User: Which surface of bacterial ribosome-binding factor A does this minibinder cover?
Target: MRFKRSEKVGDLIREEVSQILIRELKDPRIGFITITRVAVSDDLRAAKIYYSVFGGEREKEESFKGLESAKGYIKRELGRRVRLKYMPDITFVFDDSLEYSSHIEELLRGIKEKDGDG
Starting binder: SLEKEVLEALPDNFLEPSLFEASARFLSDETLDLMLELLKVIRKVRKESPDQSPENKKQIKLADERIKLTKKIIKEKKKERKKKKNQ

Modelled complex:
């Protein structure tokens, strides 16, 4: 079964942006970001790149600044890797549907209680 | 298990950023403590896995290195706070 073209392009962008962040990262503020999904418009002219951050408000603020500073670089590298006729306009959107640090803390707390190690 | 759920909640490439040390040094104290606990669980789950592929062994080695590094950073930051507070 085939996905819509906008969904296939979104999945490709998600994969390639993730690789750019891991391999081409030159800003430590971007640190521990996860690209959670990419929503591409039906006409393929706009892309919302959703991300989550490992850490609290300080890490969230610094990660956003880092992503915005790197946007031009990311767009250029993405254009080389994805080879679309038209590079969509990119917007980074914090994914607040995932309470990343709180979820991890709760899991780790549960592990300590089960093991009794304290 | 809860330990496997921790690993599942993380991206596959969590340990792989090329600037891991610089980014870890940038973390707040609370986030850095959480990172250390998380790394220990990652190592444990991967060591206990019945599938010891080359990729899994690579991830265990990365986890070991990241644990040593994170402990070092935590100690350094504690020394810096004591020195600054005593001024």
């Amino acid at each position: 079964m085939r996905f819509k073209r906008s969904e296939k392009v979104g999945d490709l962008i998600r994969e390639e942006v993730s690789q750019i962040l891991i391999r081409e990262l030159k800003d430590p503020r971007i640190g521990f970001i996860t690209i959670t999904r990419v929503a591409v418009s039906d006409d393929l002219r706009a892309a919302k790149i959703y991300y989550s951050v490992f850490g609290g408000e300080r890490e969230k603020e610094e990660s956003f600044k880092g992503l915005e500073s790197a946007k031009g670089y990311i767009k250029r590298e993405l254009g080389r890797r994805v080879r679309l006729k038209y590079m969509p306009d990119i917007t980074f959107v914090f994914d607040d549907s995932l309470e990343y640090s709180s979820h991890i803390e709760e899991l780790l707390r549960g592990i300590k209680e089960k093991d009794g190690d304290g | 298990s809860l330990e496997k759920e921790v690993l599942e909640a993380l991206p596959d490439n969590f340990l792989e950023p090329s600037l891991f040390e610089a980014s870890a040094r940038f973390l707040s104290d609370e986030t850095l403590d959480l990172m250390l606990e998380l790394l220990k669980v990652i190592r444990k789950v991967r060591k206990e896995s019945p599938d010891q592929s080359p990729e899994n062994k690579k991830q265990i080695k990365l986890a070991d290195e990241r644990i040593k590094l994170t402990k070092k950073i935590i100690k350094e930051k504690k020394k810096e706070r004591k020195k600054k507070k005593n001024q």

Reply: It covers target loops around Phe32 and Phe54, neighbouring helices, and a hydrophobic helical face bearing Leu107, Leu108 and Ile111. All structures and binding effects here are predicted, not measured. Each design is compared with the parent sequence, the best so far.

User: Does Leu10→Phe + Ser18→Val + Glu37→Trp improve the binder's affinity?

Reply: No, predicted affinity drops. Phe10 reaches target Phe54, but Val18 loses serine's hydrogen bonds to the target's Ile22 backbone, and Trp37 merely rests against target Lys112, where glutamate forms a salt bridge. The lost polar pairings may outweigh the added packing.

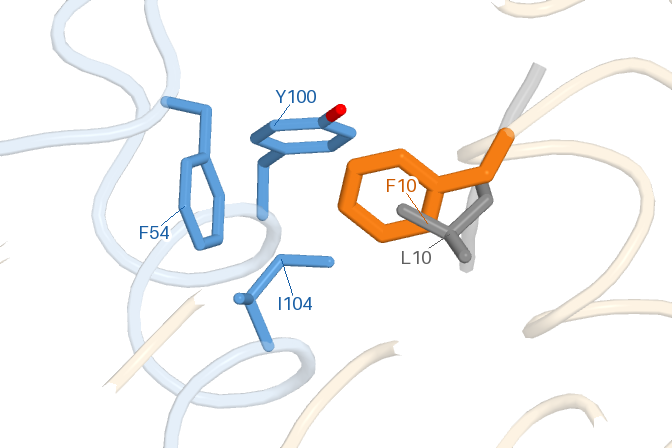
Leu10→Phe beside target Phe54, Tyr100 and Ile104, with the old side chain gray, the new orange and target residues blue. Dashes in these pictures mark polar contacts in a single prediction; the text goes by what most predictions agree on, which may be fewer bonds.

User: What is your best estimate for Leu2→Arg + Glu5→Lys + Phe20→Ala?

Reply: It weakens binding, by this estimate. Arg2 and Lys5 keep the old packing, but Arg2 brings positive charge near target Lys114. Ala20 no longer reaches target Phe32, removing an aromatic pairing. Either could contribute.

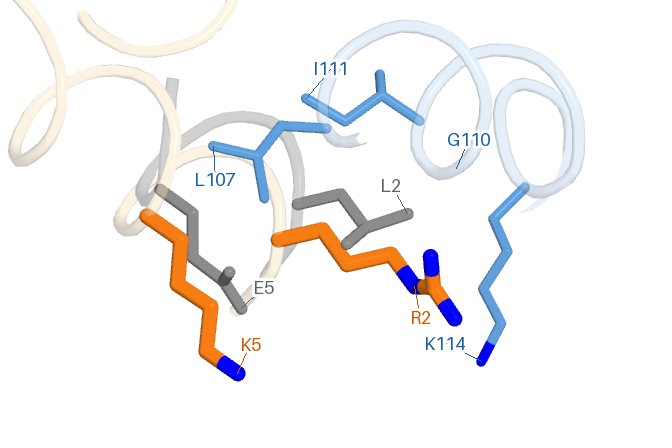
Leu2→Arg + Glu5→Lys beside target Leu107, Gly110, Ile111 and Lys114.

User: Briefly: Ser18→Arg + Ser23→Lys and binding?

Reply: Predicted binding improves, making this the parent sequence. Lys23, in the second helix, still packs against target Phe32 but hydrogen-bonds to the backbone of target Ile30 instead of Pro28. Lysine's long stem and charged tip plausibly suit an aromatic ring beside backbone carbonyls. Arg18 gives up the bonds to target Ile22, and neither substitution can be credited alone.

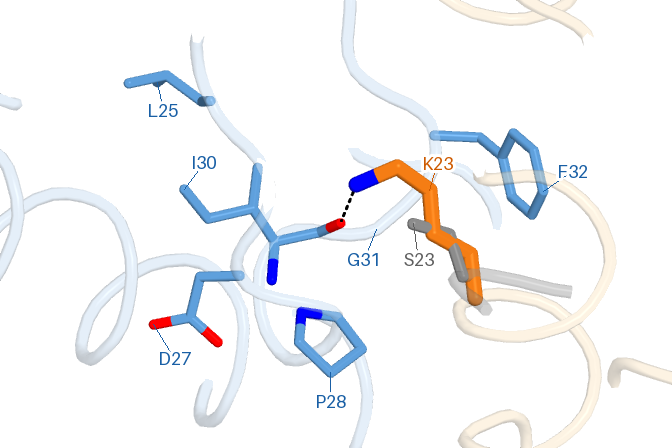
Ser23→Lys beside target Leu25, Asp27, Pro28, Ile30, Gly31 and Phe32.

User: Does Leu19→Ile + Leu27→Val + Leu38→Gly improve affinity?

Reply: No, predicted affinity falls sharply. Ile19 still meets target Lys26, but the shorter Val27 loses target Phe32. Gly38 loses target Phe54 and may also loosen the binder's third helix. Uncovering both rings is a likely cost.

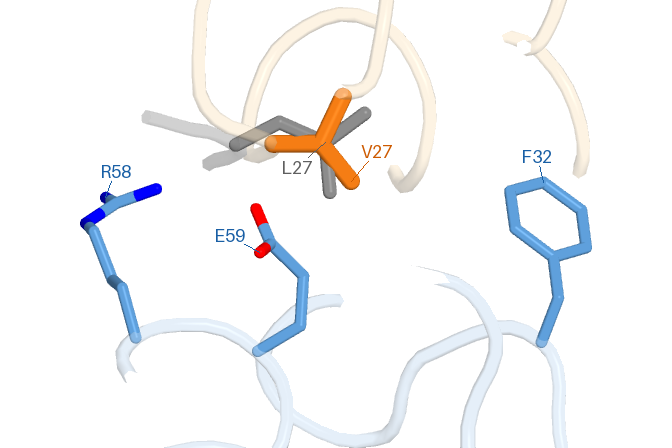
Leu27→Val beside target Phe32, Arg58 and Glu59.

User: Would Asp12→Met + Leu19→Tyr + Leu27→Tyr strengthen, weaken or preserve binding?

Reply: Weaken it, according to the prediction. Met12 trades aspartate's side-chain hydrogen bonds for broader packing around target Ile22 and Ile33. Tyr19 stays against target Lys26, while Tyr27 adds hydrogen bonds to the target backbone at Phe32 and Phe54. These richer contacts do not explain the decline.

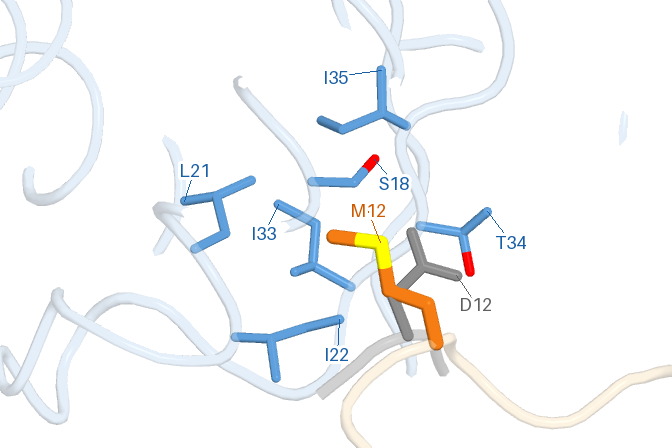
Asp12→Met beside target Ser18, Leu21, Ile22, Ile33, Thr34 and Ile35.

User: And Phe20→Arg + Ser28→Gly + Glu37→Ile?

Reply: Predicted binding suffers badly. The binder cannot be placed reliably, so its new contacts are unknown. In the parent sequence, Phe20 meets target Phe32, Ser28 hydrogen-bonds to target Glu59, and Glu37 pairs with target Lys112. Removing the ring, hydroxyl and negative charge together may be too much.

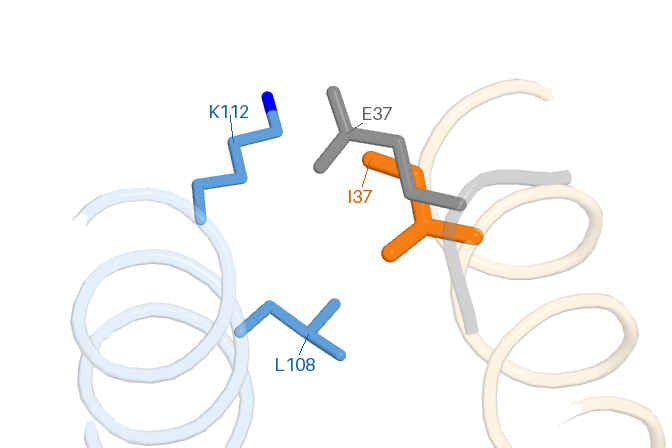
Glu37→Ile laid onto the earlier design's pose, beside target Leu108 and Lys112.

User: Is affinity higher with Asp12→Pro + Leu27→Met?

Reply: No, predicted affinity drops. Proline lacks a backbone NH, and the binder loop loses its hydrogen bonds around target Ile33 and Thr34. Met27 keeps target Phe32 but exchanges target Glu59 for Phe54. The cost could lie at either position.

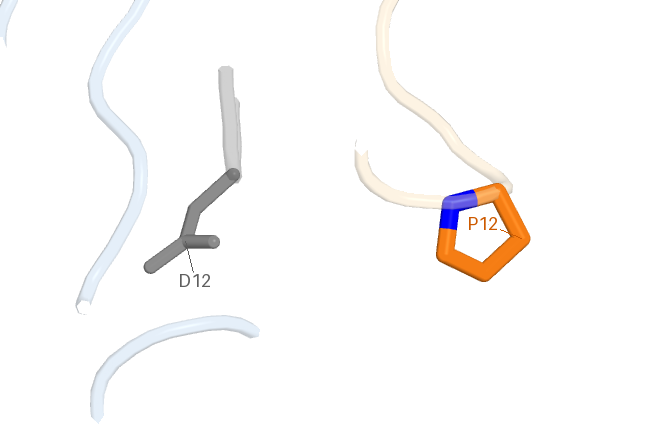
Asp12→Pro with the old binder laid onto the new pose, and no target residue close enough to draw.

User: How would you estimate the effect of Asp12→Thr + Asn13→Lys?

Reply: It roughly preserves binding, by this estimate, and the parent sequence stays. Thr12 settles against target Phe32 and Lys13 makes no lasting contact, so both positions lose their hydrogen bonds to the target. Those bonds therefore seem dispensable, or are offset by new packing nearby.

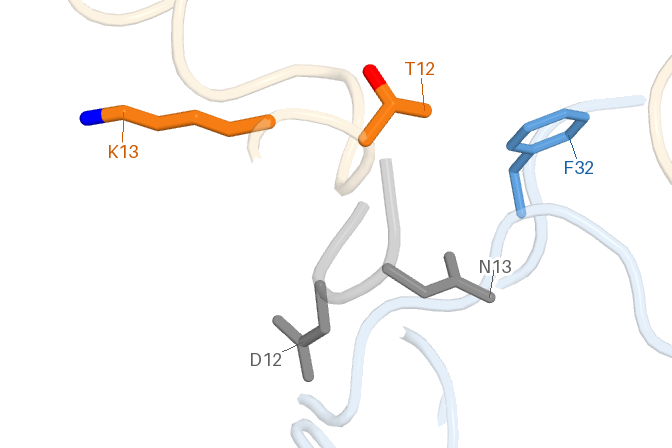
Asp12→Thr + Asn13→Lys beside target Phe32, with the old binder laid onto the new pose.

User: Briefly: Pro11→Ile + Thr31→Lys?

Reply: It greatly impairs predicted binding. Ile11 loses proline's contacts with target Phe32, Ile33 and Tyr100. Thr31 fits against target Phe54 and Gly55 and hydrogen-bonds to Glu59, whereas Lys31 retains only Gly55, and the binder shifts. Despite its complementary charge, lysine may be too long here.

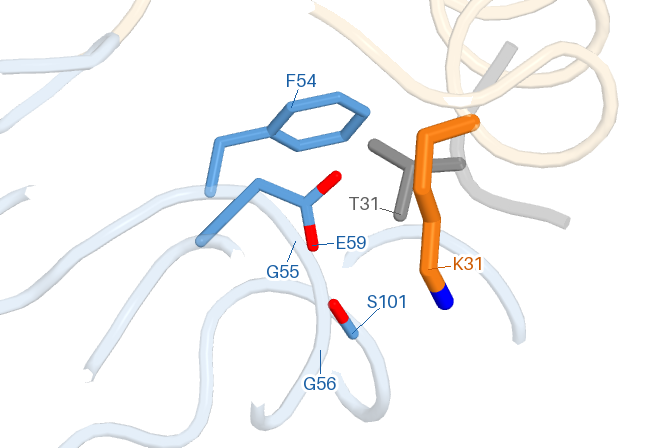
Thr31→Lys beside target Phe54, Gly55, Gly56, Glu59 and Ser101.

User: Does Leu10→Ile + Glu16→Arg + Leu38→Ile raise affinity?

Reply: No, it is predicted to fall. Ile10 remains peripheral, and Ile38 keeps target Phe54 while swapping Leu108 for Ile104. Arg16 replaces a negative charge with a positive one near target Arg23, so repulsion may contribute.

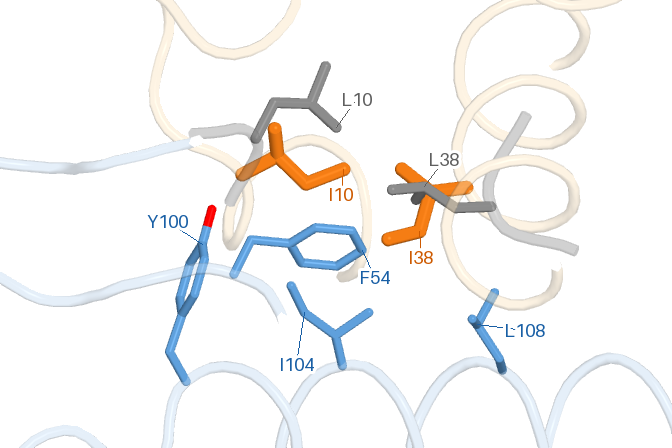
Leu38→Ile + Leu10→Ile beside target Phe54, Tyr100, Ile104 and Leu108.

User: What do you expect from Glu3→Asn + Pro17→Gln + Leu19→Phe?

Reply: Stronger predicted binding, so this design becomes the parent sequence. Gln17 reaches target Ile22 and Phe32, where proline has no stable contact. Phe19 spreads over target Glu24, Leu25 and Lys26, where leucine meets only Lys26. Asn3 touches target Ile111, shedding both a salt bridge to Lys114 and repulsion from Asp115. Fuller coverage of the target loop plausibly helps.

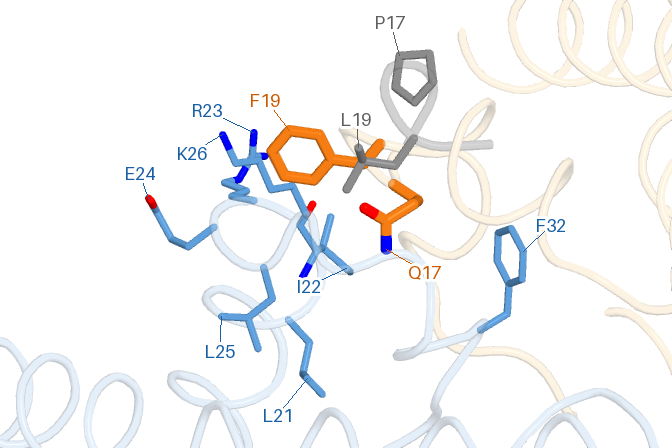
Leu19→Phe + Pro17→Gln beside target Ile22, Glu24, Leu25, Lys26 and Phe32.

User: What about Phe19→Asn + Phe26→Lys + Ser28→Asp?

Reply: Predicted binding is much weaker. Asn19 hydrogen-bonds to target Lys26 but uncovers Glu24 and Leu25. Binder Phe26 lies against target Pro28, Arg29, Arg58 and Glu62, while its lysine replacement keeps only Pro28. Asp28 loses the hydrogen bonds to target Glu59, another acid. The new polar contacts apparently cannot compensate.

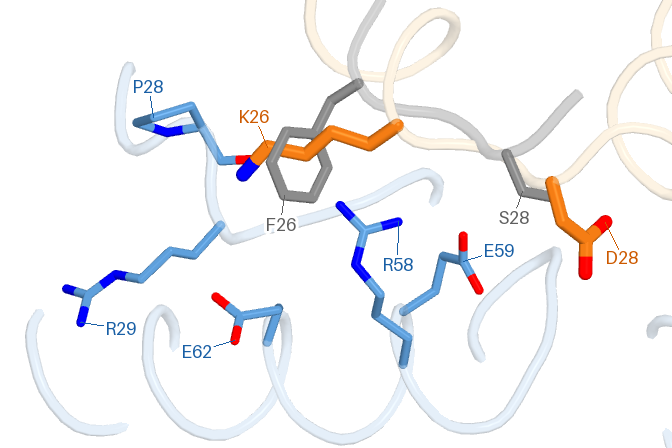
Phe26→Lys + Ser28→Asp beside target Pro28, Arg29, Arg58, Glu59 and Glu62.

User: Does Arg18→Gln + Leu27→Asn improve affinity?

Reply: No, computed affinity drops. Gln18 keeps the backbone pairing that Arg18 now makes with target Ile22, but loses its hydrogen bond to the target's Arg23 backbone. Polar Asn27 only grazes target Phe32 and Glu59, probably a poor replacement for leucine's packing.

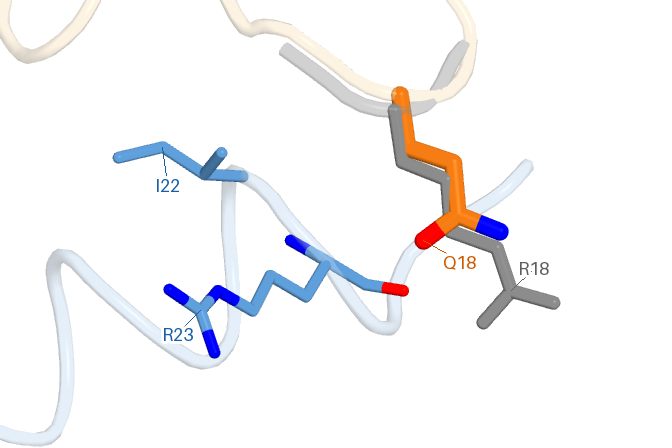
Arg18→Gln beside target Ile22 and Arg23.

User: What is your estimate for Asn3→Glu + Glu55→Phe?

Reply: It strengthens binding, by this estimate, and becomes the parent sequence. The restored Glu3 keeps asparagine's contact with target Ile111 but again approaches the like-charged Asp115. Position 55, in the binder's fourth helix, has no lasting target contact either way. The contacts leave this gain unexplained.

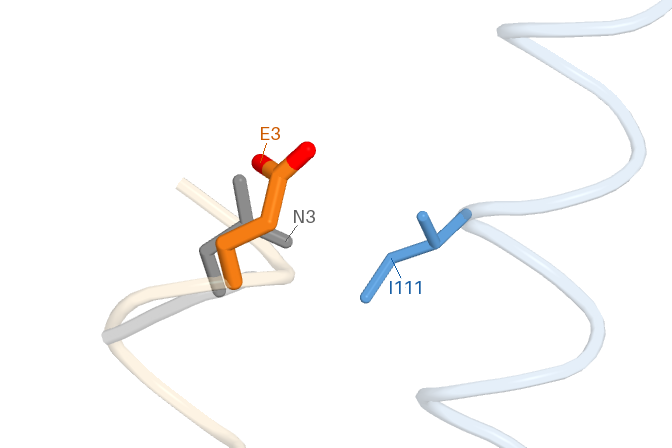
Asn3→Glu beside target Ile111.

User: Briefly: Asp12→Pro + Leu27→Met in this parent sequence?

Reply: It again impairs predicted binding. Here Asp12 has no stable target contact to lose, while Met27 keeps target Phe32 but leaves Glu59. That suggests leucine fits better, although proline could also distort the binder loop.

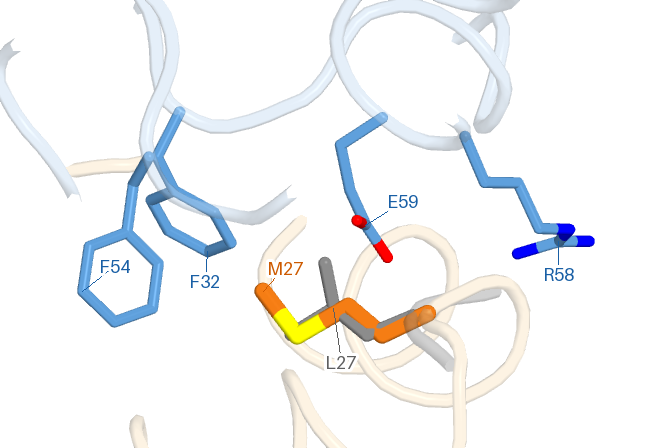
Leu27→Met beside target Phe32, Phe54, Arg58 and Glu59.

User: Is affinity better with Phe19→Asn + Phe26→Leu + Leu27→Met?

Reply: No, predicted affinity drops steeply. Asn19 trades the ring's packing for a hydrogen bond to target Lys26. Leu26 keeps target Pro28 and Arg29 but no longer packs against Arg58 or Glu62, and Met27 leaves target Glu59. Binder Lys23 also loses hydrogen bonds to the target backbone. Smaller side chains at 19 and 26 seem to cover this surface poorly.

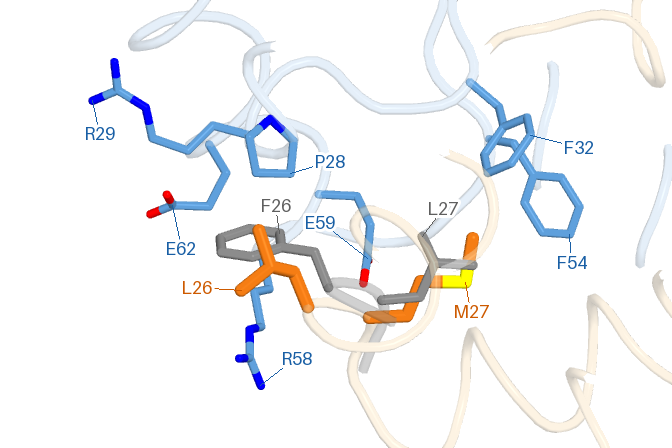
Phe26→Leu + Leu27→Met beside target Pro28, Arg29, Phe32, Phe54, Arg58, Glu59 and Glu62.

User: Which design is best overall?

Reply: The one carrying Pro17→Gln + Ser18→Arg + Leu19→Phe + Ser23→Lys + Glu55→Phe. Its predicted binding is far better than the starting binder's, with a confidently modelled interface.
Final binder: SLEKEVLEALPDNFLEQRFFEAKARFLSDETLDLMLELLKVIRKVRKESPDQSPFNKKQIKLADERIKLTKKIIKEKKKERKKKKNQ

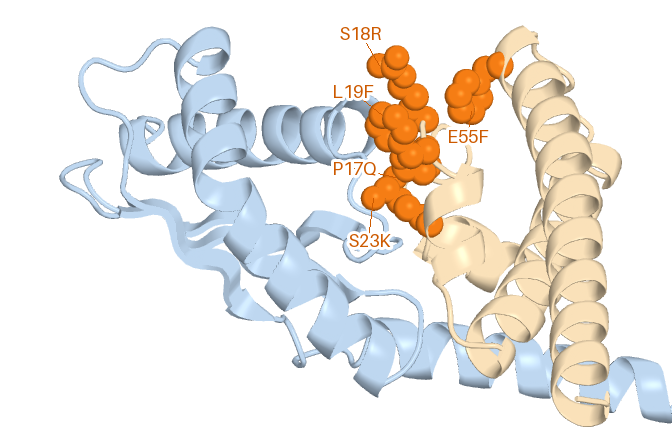
The final complex, with the target pale blue, the binder pale orange and side chains that differ from the start as orange spheres.

User: What does this target want from a binder?

Reply: The predictions favor hydrophobic cover for target Phe32 and Phe54, supplied by binder Phe14, Phe20, Leu27, Leu34, Met35 and Leu38. Binder Leu2, Val6 and Val41 extend that cover along the helix bearing target Leu107 and Ile111.

Around the target loop, they favor aromatic rings at binder positions 19 and 26, glutamine at 17 for packing, and long basic side chains at 18 and 23 that reach backbone carbonyls. Beside target Glu59, they favor small hydroxyl-bearing residues, as in binder Ser28 and Thr31.

They argue against shrinking the hydrophobic anchors, replacing Leu27, putting proline at 12 or lysine at 31, and adding like charges near target Arg23, Glu59 or Lys114. Because the substitutions come in groups, each single-position preference remains an inference.